Researcher: What chemical problem does this site pose for a binder?

Modeller: It is a helical surface of mixed character. A greasy patch sits among acidic, basic and neutral polar side chains, with glycines that leave little to grip. A binder has to fill the patch without stranding the charges around it. The target is a DUF732 domain-containing protein from a Mycobacterium species, and the binder is a nanobody. The structures and the binding outcomes discussed here are all computed predictions; none of them was measured in an experiment.

Researcher: Which sequences do we start from?

Modeller: Both are numbered sequentially along the chain shown, so the nanobody numbers follow no antibody scheme.
Target: MGRNILALTATIAAGIMLAGCGDGRDTAASSTTATTSVSPAEAIAKWGSDHFSSSLDDIGKDFTWIGGAMQGLDFTDARAACRDLDTNVNKLEAKLPTPDRVLTGHVSVVVENLREFSQRCQGLNPQTTEAQLQEMSSYRKQAETAMNEAVQMVKRAQQAS
Starting nanobody: QVQLVESGGGLVQPGGSLRLSCAASGFTVDGLDTAWFRQAPGKEREGVSWLRAFPSITTYVDSVKDRFTISRHNANNTVYLQMNMLKPEDTAIYYCAAPTRGGSDYDESAYGYWGQGTQVTVSS

The two are predicted to dock like this:
């Protein structure tokens, strides 16, 4: 028996590639008694719309915030942005597992590396060394790589649906 | 301090192409969002395209979608706007910009770092 997954619509700020994506998961009010399974692509696409799009937007806004605060050398504001990032990393973690094992792997790497980043960035101050910034950058880059893989999987699934 | 310098503007016929460049100094483009805005004669400045740095996502206003492409080349700290199938209504001064602080995000009030602009003129 397949699974009909109810979507929670989240309000998504404009500006992410997944926002405004067409949604092909509207099912007729009556289940077709035969349509009880969801293809792998449909499951990934639905998880992306229900959970991933809002996390992408929130995390992206946090990085914009951190970058702007650090350009202005406002360490108090940077630490506040880092606490918000930590909250959004926790929210993303709560959406695991995804319906696809490979996607779950990518999102888990994102969560792991963004947690290391956010823990360190919550301590940003005028004495933060270049070596400490480089360490944080390494976690960010690892998270970026995994995030881009996850985004591509969801995007391809949405296009195939 | 972030400094942005645009180049690549010019005169082009309708249907032609131009590539604008935004050279950044004082920060890496890898770490910040970047956007292109334009101001046509007698009009308010409007957003055209946005590049979010993390994750790497591009967004466009409907009037340029599928004709313009924003991209980032970290090796030379440059953001590009490739403009294809240009129309007379694309005539404007084009500005690259970077935000000063997080927030939403398409509105120009979120942007505190601006280039001086480069003129694009589309006419026969």
């Amino acid at each position: 028996m397949g699974r009909n997954i109810l979507a929670l619509t989240a309000t998504i700020a404009a500006g992410i590639m997944l926002a405004g994506c067409g949604d092909g998961r509207d099912t007729a009010a009556s289940s077709t008694t035969a349509t009880t399974s969801v293809s792998p692509a449909e499951a990934i696409a639905k998880w992306g719309s229900d959970h991933f799009s809002s996390s992408l937007d929130d995390i992206g806004k946090d990085f914009t915030w951190i970058g702007g605060a650090m350009q202005g050398l406002d360490f108090t504001d940077a630490r506040a942005a880092c606490r918000d990032l930590d909250t959004n990393v926790n929210k993303l973690e709560a959406k695991l597992p995804t319906p696809d094992r490979v996607l779950t792997g990518h999102v888990s790497v994102v969560v792991e590396n963004l947690r290391e980043f956010s823990q360190r960035c919550q301590g940003l101050n005028p004495q933060t060394t270049e070596a400490q910034l480089q360490e944080m950058s390494s976690y960010r880059k690892q998270a970026e790589t995994a995030m881009n893989e996850a985004v591509q999987m969801v995007k391809r699934a949405q296009q195939a649906s | 301090q972030v400094q942005l310098v645009e180049s690549g503007g010019g005169l082009v016929q309708p249907g032609g192409s131009l590539r604008l460049s935004c050279a950044a100094s004082g920060f890496t483009v890898d770490g910040l969002d970047t956007a292109w805005f334009r101001q046509a004669p007698g009009k308010e400045r409007e957003g055209v395209s946005w590049l979010r740095a993390f994750p790497s996502i591009t967004t466009y206003v409907d009037s340029v979608k599928d004709r313009f492409t924003i991209s980032r080349h970290n090796a030379n700290n440059t953001v590009y706007l490739q403009m294809n199938m240009l129309k007379p209504e694309d005539t404007a001064i084009y500005y690259c910009a970077a935000p000063t602080r997080g927030g939403s995000d398409y509105d120009e009030s979120a942007y505190g770092y601006w280039g001086q602009g480069t003129q694009v003129t589309v006419s026969s």
In the starting model, binder F54 in CDR2 sits among the target's I59, F63, L114, R140, A143, E144 and M147. Next to it, binder R52 forms a salt bridge with the target's D57. In CDR1, binder D33 hydrogen-bonds to the target's T64, and in CDR3, binder R101 pairs with the target's D77.

Researcher: Take G31S first. G31 is in CDR1 and only grazes the target's R140. What does a serine do there?

Modeller: The variant ranks better than the start, so S31 joins the baseline. S31 lightly touches the target's F63 and G67, and the pose shifts. Binder S56 gains a backbone hydrogen bond to the target's E144, while F54 loses M147 and P99 loses T64. Serine's small polar side chain seems to be accommodated easily, but this mix of gains and losses doesn't fully explain the improvement.

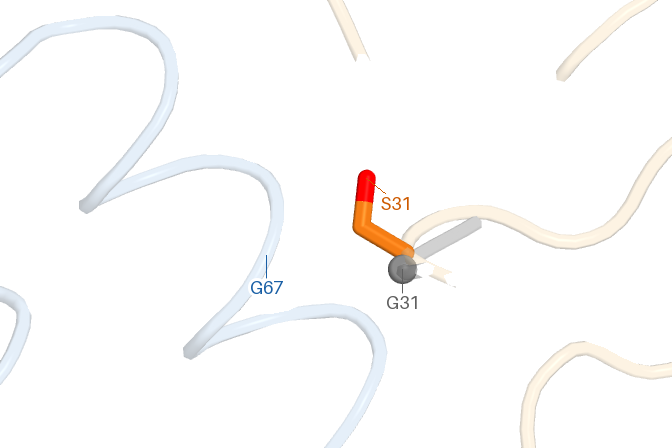
Close-up of G31S, with the old binder laid onto the new pose: old side chain gray, new one orange, and the target's G67 blue. Only one of the repeated predictions is pictured each time, with dashes for its possible hydrogen bonds; some don't hold up in repeat predictions, and the text doesn't count them.

Researcher: The next variant is F54P+R101P+G103P+Y106A. F54 fills the greasy patch, R101 pairs with the target's D77, G103 brushes K61 and T64, and Y106 has no steady contact. How does it fare?

Modeller: Predicted binding is greatly reduced, and the baseline stays. The model finds no placement it can trust, so there are no new contacts to read. Proline lacks the aromatic ring that F54 offers the patch, which probably hurts, but four mutations came together and the loss can't be pinned on one.

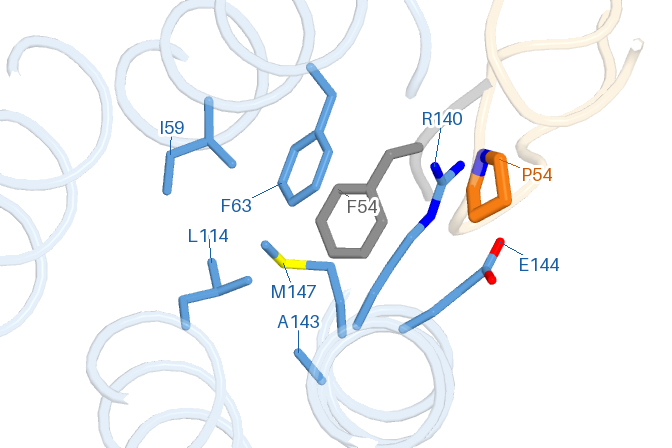
Close-up of F54P, with the variant laid onto the earlier design's pose, near the target's I59, F63, L114, R140, A143, E144 and M147.

Researcher: Now D30S+S31D+W50Y+R52Y, in CDR1 and CDR2. D30 holds the target's R140 through its backbone, S31 lightly touches F63 and G67, W50 has no steady contact, and R52 bridges to D57 and lies against G60.

Modeller: That one ranks worse and is set aside. Its pose is too uncertain to interpret. A likely contributor is R52Y, since tyrosine has no positive charge to pair with the target's D57, though the other three mutations could matter too.

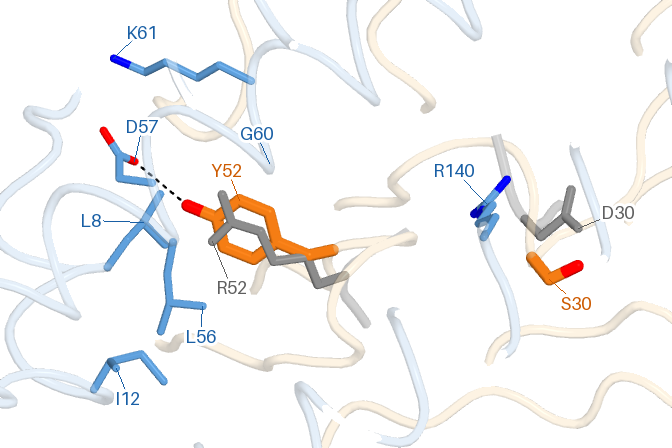
Close-up of R52Y and D30S, with the target's L8, I12, L56, D57, G60, K61 and R140.

Researcher: What about P55G? The proline is at the tip of CDR2, against the target's L56 and M147.

Modeller: It is expected to be a stronger binder, and G55 is carried forward. The glycine makes a backbone hydrogen bond to the target's E144, replacing the one from binder S56, and F54 regains M147. Glycine is smaller and more flexible than proline, which may let the loop settle closer to this surface.

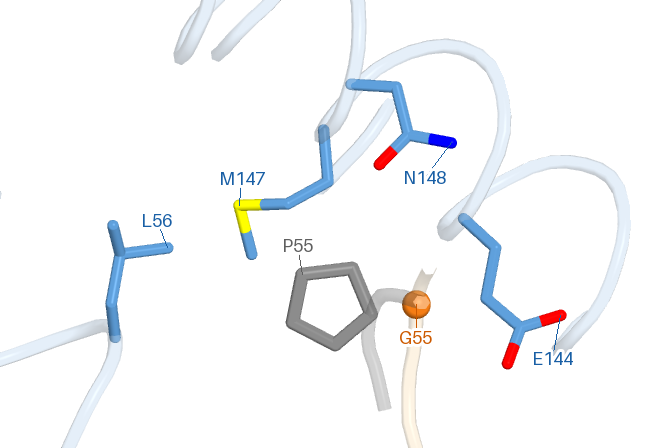
Close-up of P55G, with the target's L56, E144, M147 and N148.

Researcher: Next, F27W in CDR1. In the baseline, F27 just reaches the target's Q71.

Modeller: Predicted binding is reduced, so F27 stays. The tryptophan does gain contact, lying against the target's G67 and Q71, and R52 now hydrogen-bonds to the backbone of D57. But the pose shifts: D30 and A53 lose their backbone hydrogen bonds to R140, and L32 leaves G67. The bulkier ring probably costs more elsewhere than it earns locally.

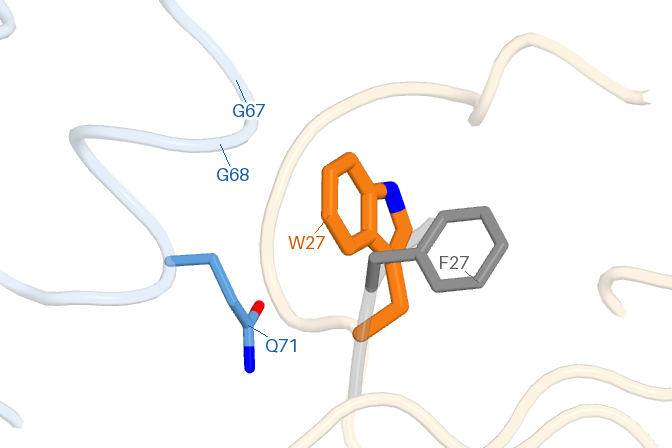
Close-up of F27W, with the old binder laid onto the new pose, near the target's G67, G68 and Q71.

Researcher: Then R52L+A53L+F54M+T58S, all in CDR2. R52 bridges to the target's D57, A53 holds R140 through its backbone, F54 fills the greasy patch, and T58 has no steady contact.

Modeller: This variant ranks far worse, and the baseline is unchanged. Again the model commits to no pose. Leucine can't pair with the target's D57, and methionine is greasy but not aromatic. Either change could contribute, and the variant doesn't separate them.

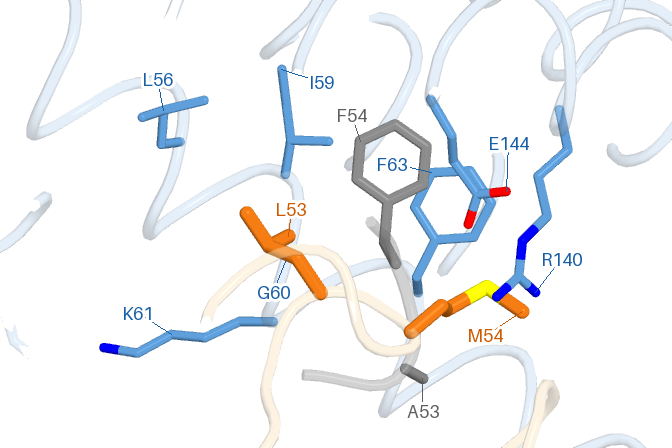
Close-up of F54M and A53L, with the variant laid onto the earlier design's pose, near the target's L56, I59, G60, K61, F63, R140 and E144.

Researcher: Consider G103S alone. G103 is in CDR3 and lightly touches the target's K61.

Modeller: Predicted binding is essentially unchanged, so the baseline keeps its glycine. The serine brushes T64 instead of K61 in a slightly different pose. One faint contact replaces another, which fits the flat result.

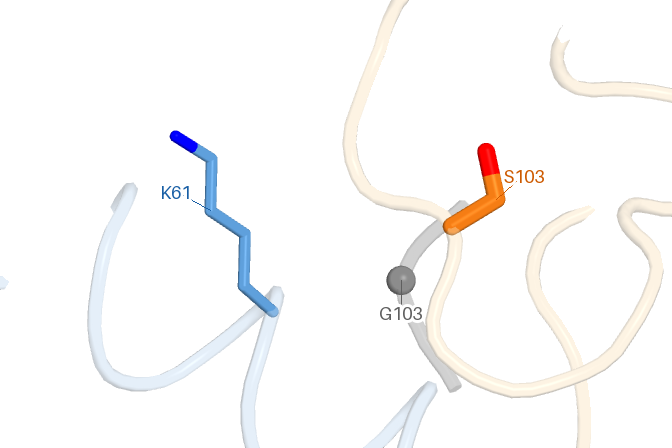
Close-up of G103S, with the target's K61.

Researcher: Its neighbour G102 grazes the target's K61, T64 and W65. What does G102E do?

Modeller: It ranks about level with the baseline and isn't adopted. Glutamate could in principle attract the positive K61, yet it shows no steady contact with the target. The charge apparently finds no firm partner.

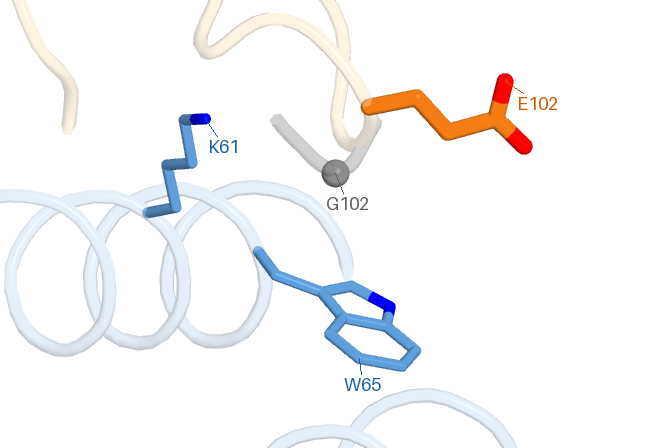
Close-up of G102E, with the target's K61 and W65.

Researcher: And G102Q, which puts a neutral side chain of similar size at the same place?

Modeller: There is no real change here either, and G102 remains. The glutamine only skims the target's W65. With both replacements neutral in effect, position 102 looks like a tolerant edge of the interface.

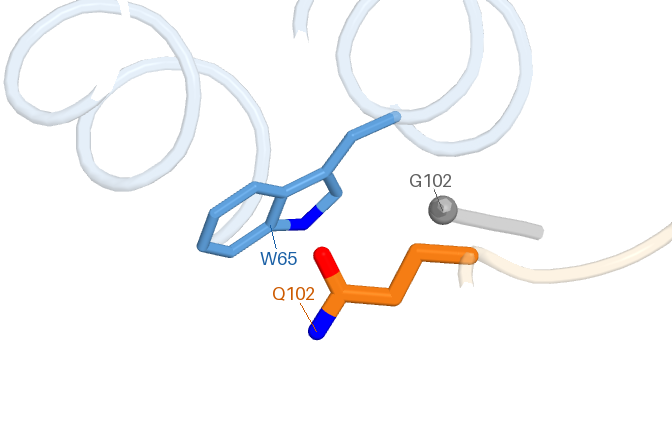
Close-up of G102Q, with the old binder laid onto the new pose, near the target's W65.

Researcher: Now F27K+F54Y. F27 lightly touches the target's Q71, and F54 is surrounded by I59, F63, L114, R140, A143, E144 and M147.

Modeller: The pair is predicted to impair binding badly, and the baseline holds. No reliable pose emerges. Tyrosine keeps the ring but adds a polar hydroxyl, which may suit a mostly greasy pocket poorly. The lysine could be at fault as well.

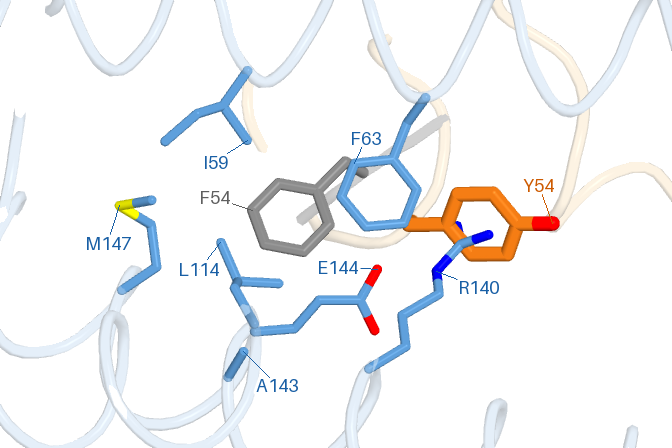
Close-up of F54Y, with the variant laid onto the earlier design's pose, near the target's I59, F63, L114, R140, A143, E144 and M147.

Researcher: F27W returns in F27W+P99A+G103S+Y106F. F27 touches Q71 lightly, P99 rests against T64, G103 brushes K61, and Y106 brushes R3, all on the target.

Modeller: The combination ranks better, and all four mutations enter the baseline. Contacts at these positions stay light: W27 on Q71, A99 on T64, S103 on K61, and none that is steady for F106. So the contacts don't explain the gain. F27W alone ranks worse and G103S alone is neutral, which suggests that the benefit depends on P99A, Y106F or the combination.

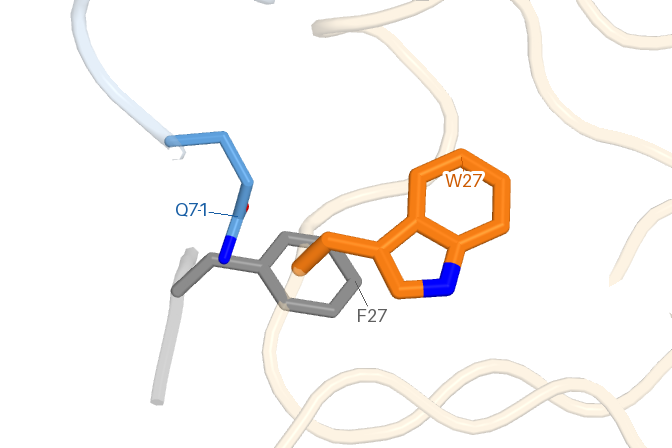
Close-up of F27W, with the target's Q71.

Researcher: The next variant is L32F+D33S+R52S+D105I. L32 lies against the target's G67, D33 hydrogen-bonds to T64, R52 bridges to D57, and D105 has no steady contact.

Modeller: It is expected to be a much weaker binder and is dropped. The pose can't be trusted. Serine at 52 removes the positive charge facing the target's D57, a plausible part of the loss, but the other changes are tangled up with it.

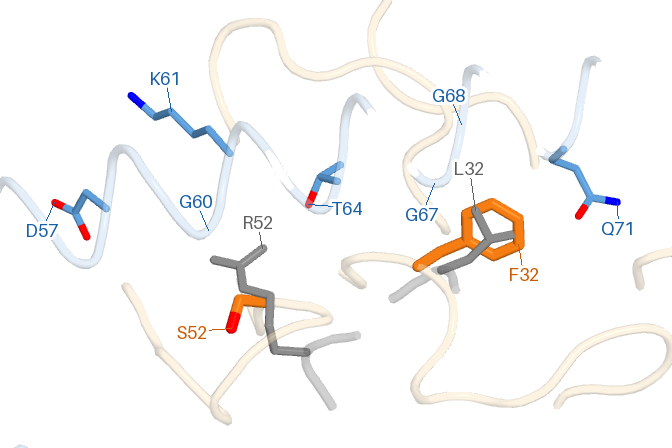
Close-up of L32F and R52S, with the target's D57, G60, K61, T64, G67, G68 and Q71.

Researcher: What about G55D+T100A? G55 makes the backbone hydrogen bond to the target's E144, and T100 in CDR3 sits against G68.

Modeller: Predicted binding falls sharply, so G55 and T100 stay. No confident arrangement survives. An aspartate near the target's E144 sets two negative charges close together, which probably hurts, though T100A isn't ruled out.

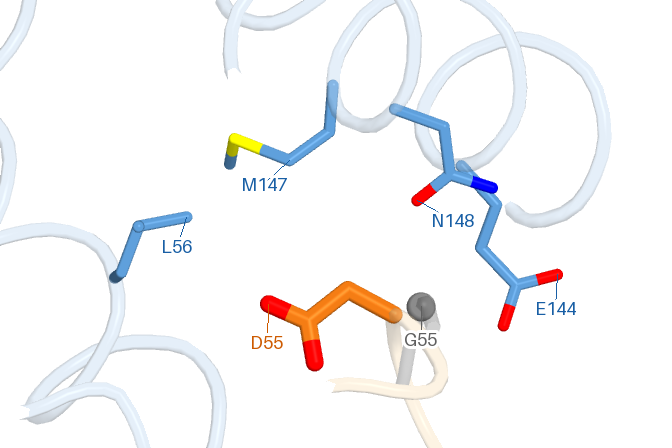
Close-up of G55D, with the variant laid onto the earlier design's pose, near the target's L56, E144, M147 and N148.

Researcher: And I57T+F106I? I57 in CDR2 touches the target's L56, while F106 has no steady contact.

Modeller: This variant ranks better, and both mutations are carried forward. Oddly, neither T57 nor I106 has a steady contact with the target, and the pose shifts. The contacts offer no explanation, and the two effects can't be separated.

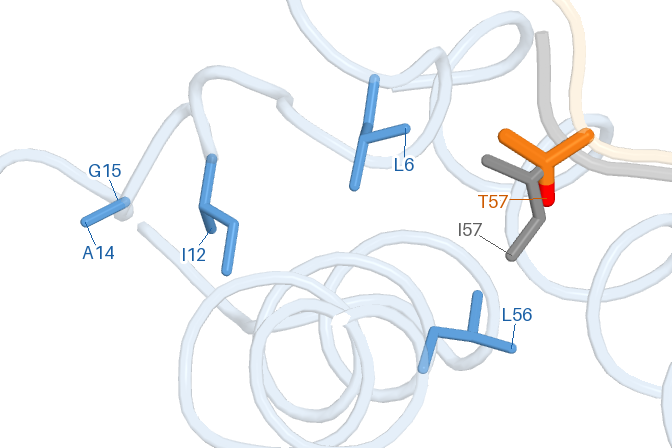
Close-up of I57T, with the target's L6, I12, A14, G15 and L56.

Researcher: Then I106V+D107S, in CDR3. Neither residue has a steady contact in the baseline.

Modeller: It ranks far worse, and the baseline stands. V106 and S107 make no steady contact either, though the pose shifts. Nothing in the contacts accounts for so large a drop, so the cause stays open.

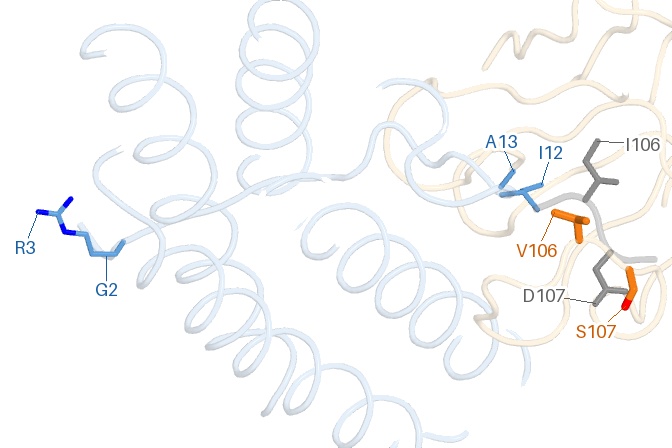
Close-up of I106V and D107S, with the target's G2, R3, I12 and A13.

Researcher: Which design comes out on top overall?

Modeller: The baseline that includes I57T+F106I. Relative to the start it carries F27W, G31S, P55G, I57T, P99A, G103S and Y106I, and it ranks far better, with a confidently predicted interface.
Final nanobody: QVQLVESGGGLVQPGGSLRLSCAASGWTVDSLDTAWFRQAPGKEREGVSWLRAFGSTTTYVDSVKDRFTISRHNANNTVYLQMNMLKPEDTAIYYCAAATRGSSDIDESAYGYWGQGTQVTVSS

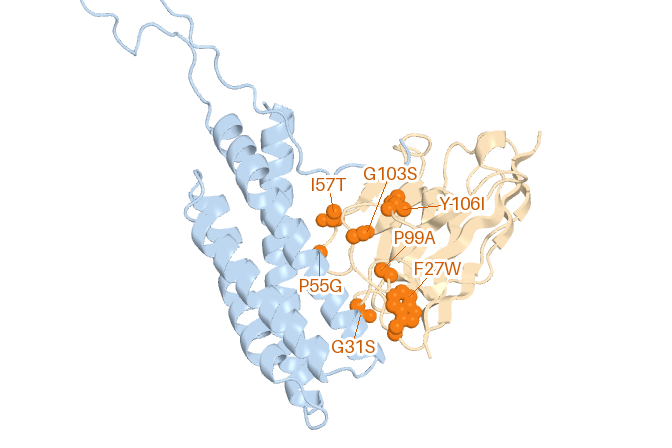
The whole final complex, with the target pale blue, the binder pale orange, and the side chains that differ from the start as orange spheres.

Researcher: So what does this target want from a binder?

Modeller: The predictions favor a CDR2 that does most of the work. Position 54 calls for a greasy aromatic: F54 fills the patch, and every variant replacing it, with proline, methionine or tyrosine, ranks far worse, though always alongside other mutations. Position 52 favors a positive side chain to pair with the target's D57. Tyrosine, leucine and serine all accompany losses there, again never alone. Position 55 favors glycine: it improves on proline by itself, while aspartate, tested with T100A, coincides with a large loss near E144.

Around that core, the backbones of D30 and A53 hold the target's R140, S56 bonds to N148, and D33 bonds to T64. These contacts are worth keeping, though no variant tests them singly. In CDR3, position 102 tolerates glycine, glutamate or glutamine, and S104 reaches the target's D57 and K61. Bulk at position 27 needs care, because tryptophan ranks worse alone yet belongs to a combination that ranks better. Positions 106 and 107 deserve caution too: they lack steady contacts, but changing them together is predicted to be costly.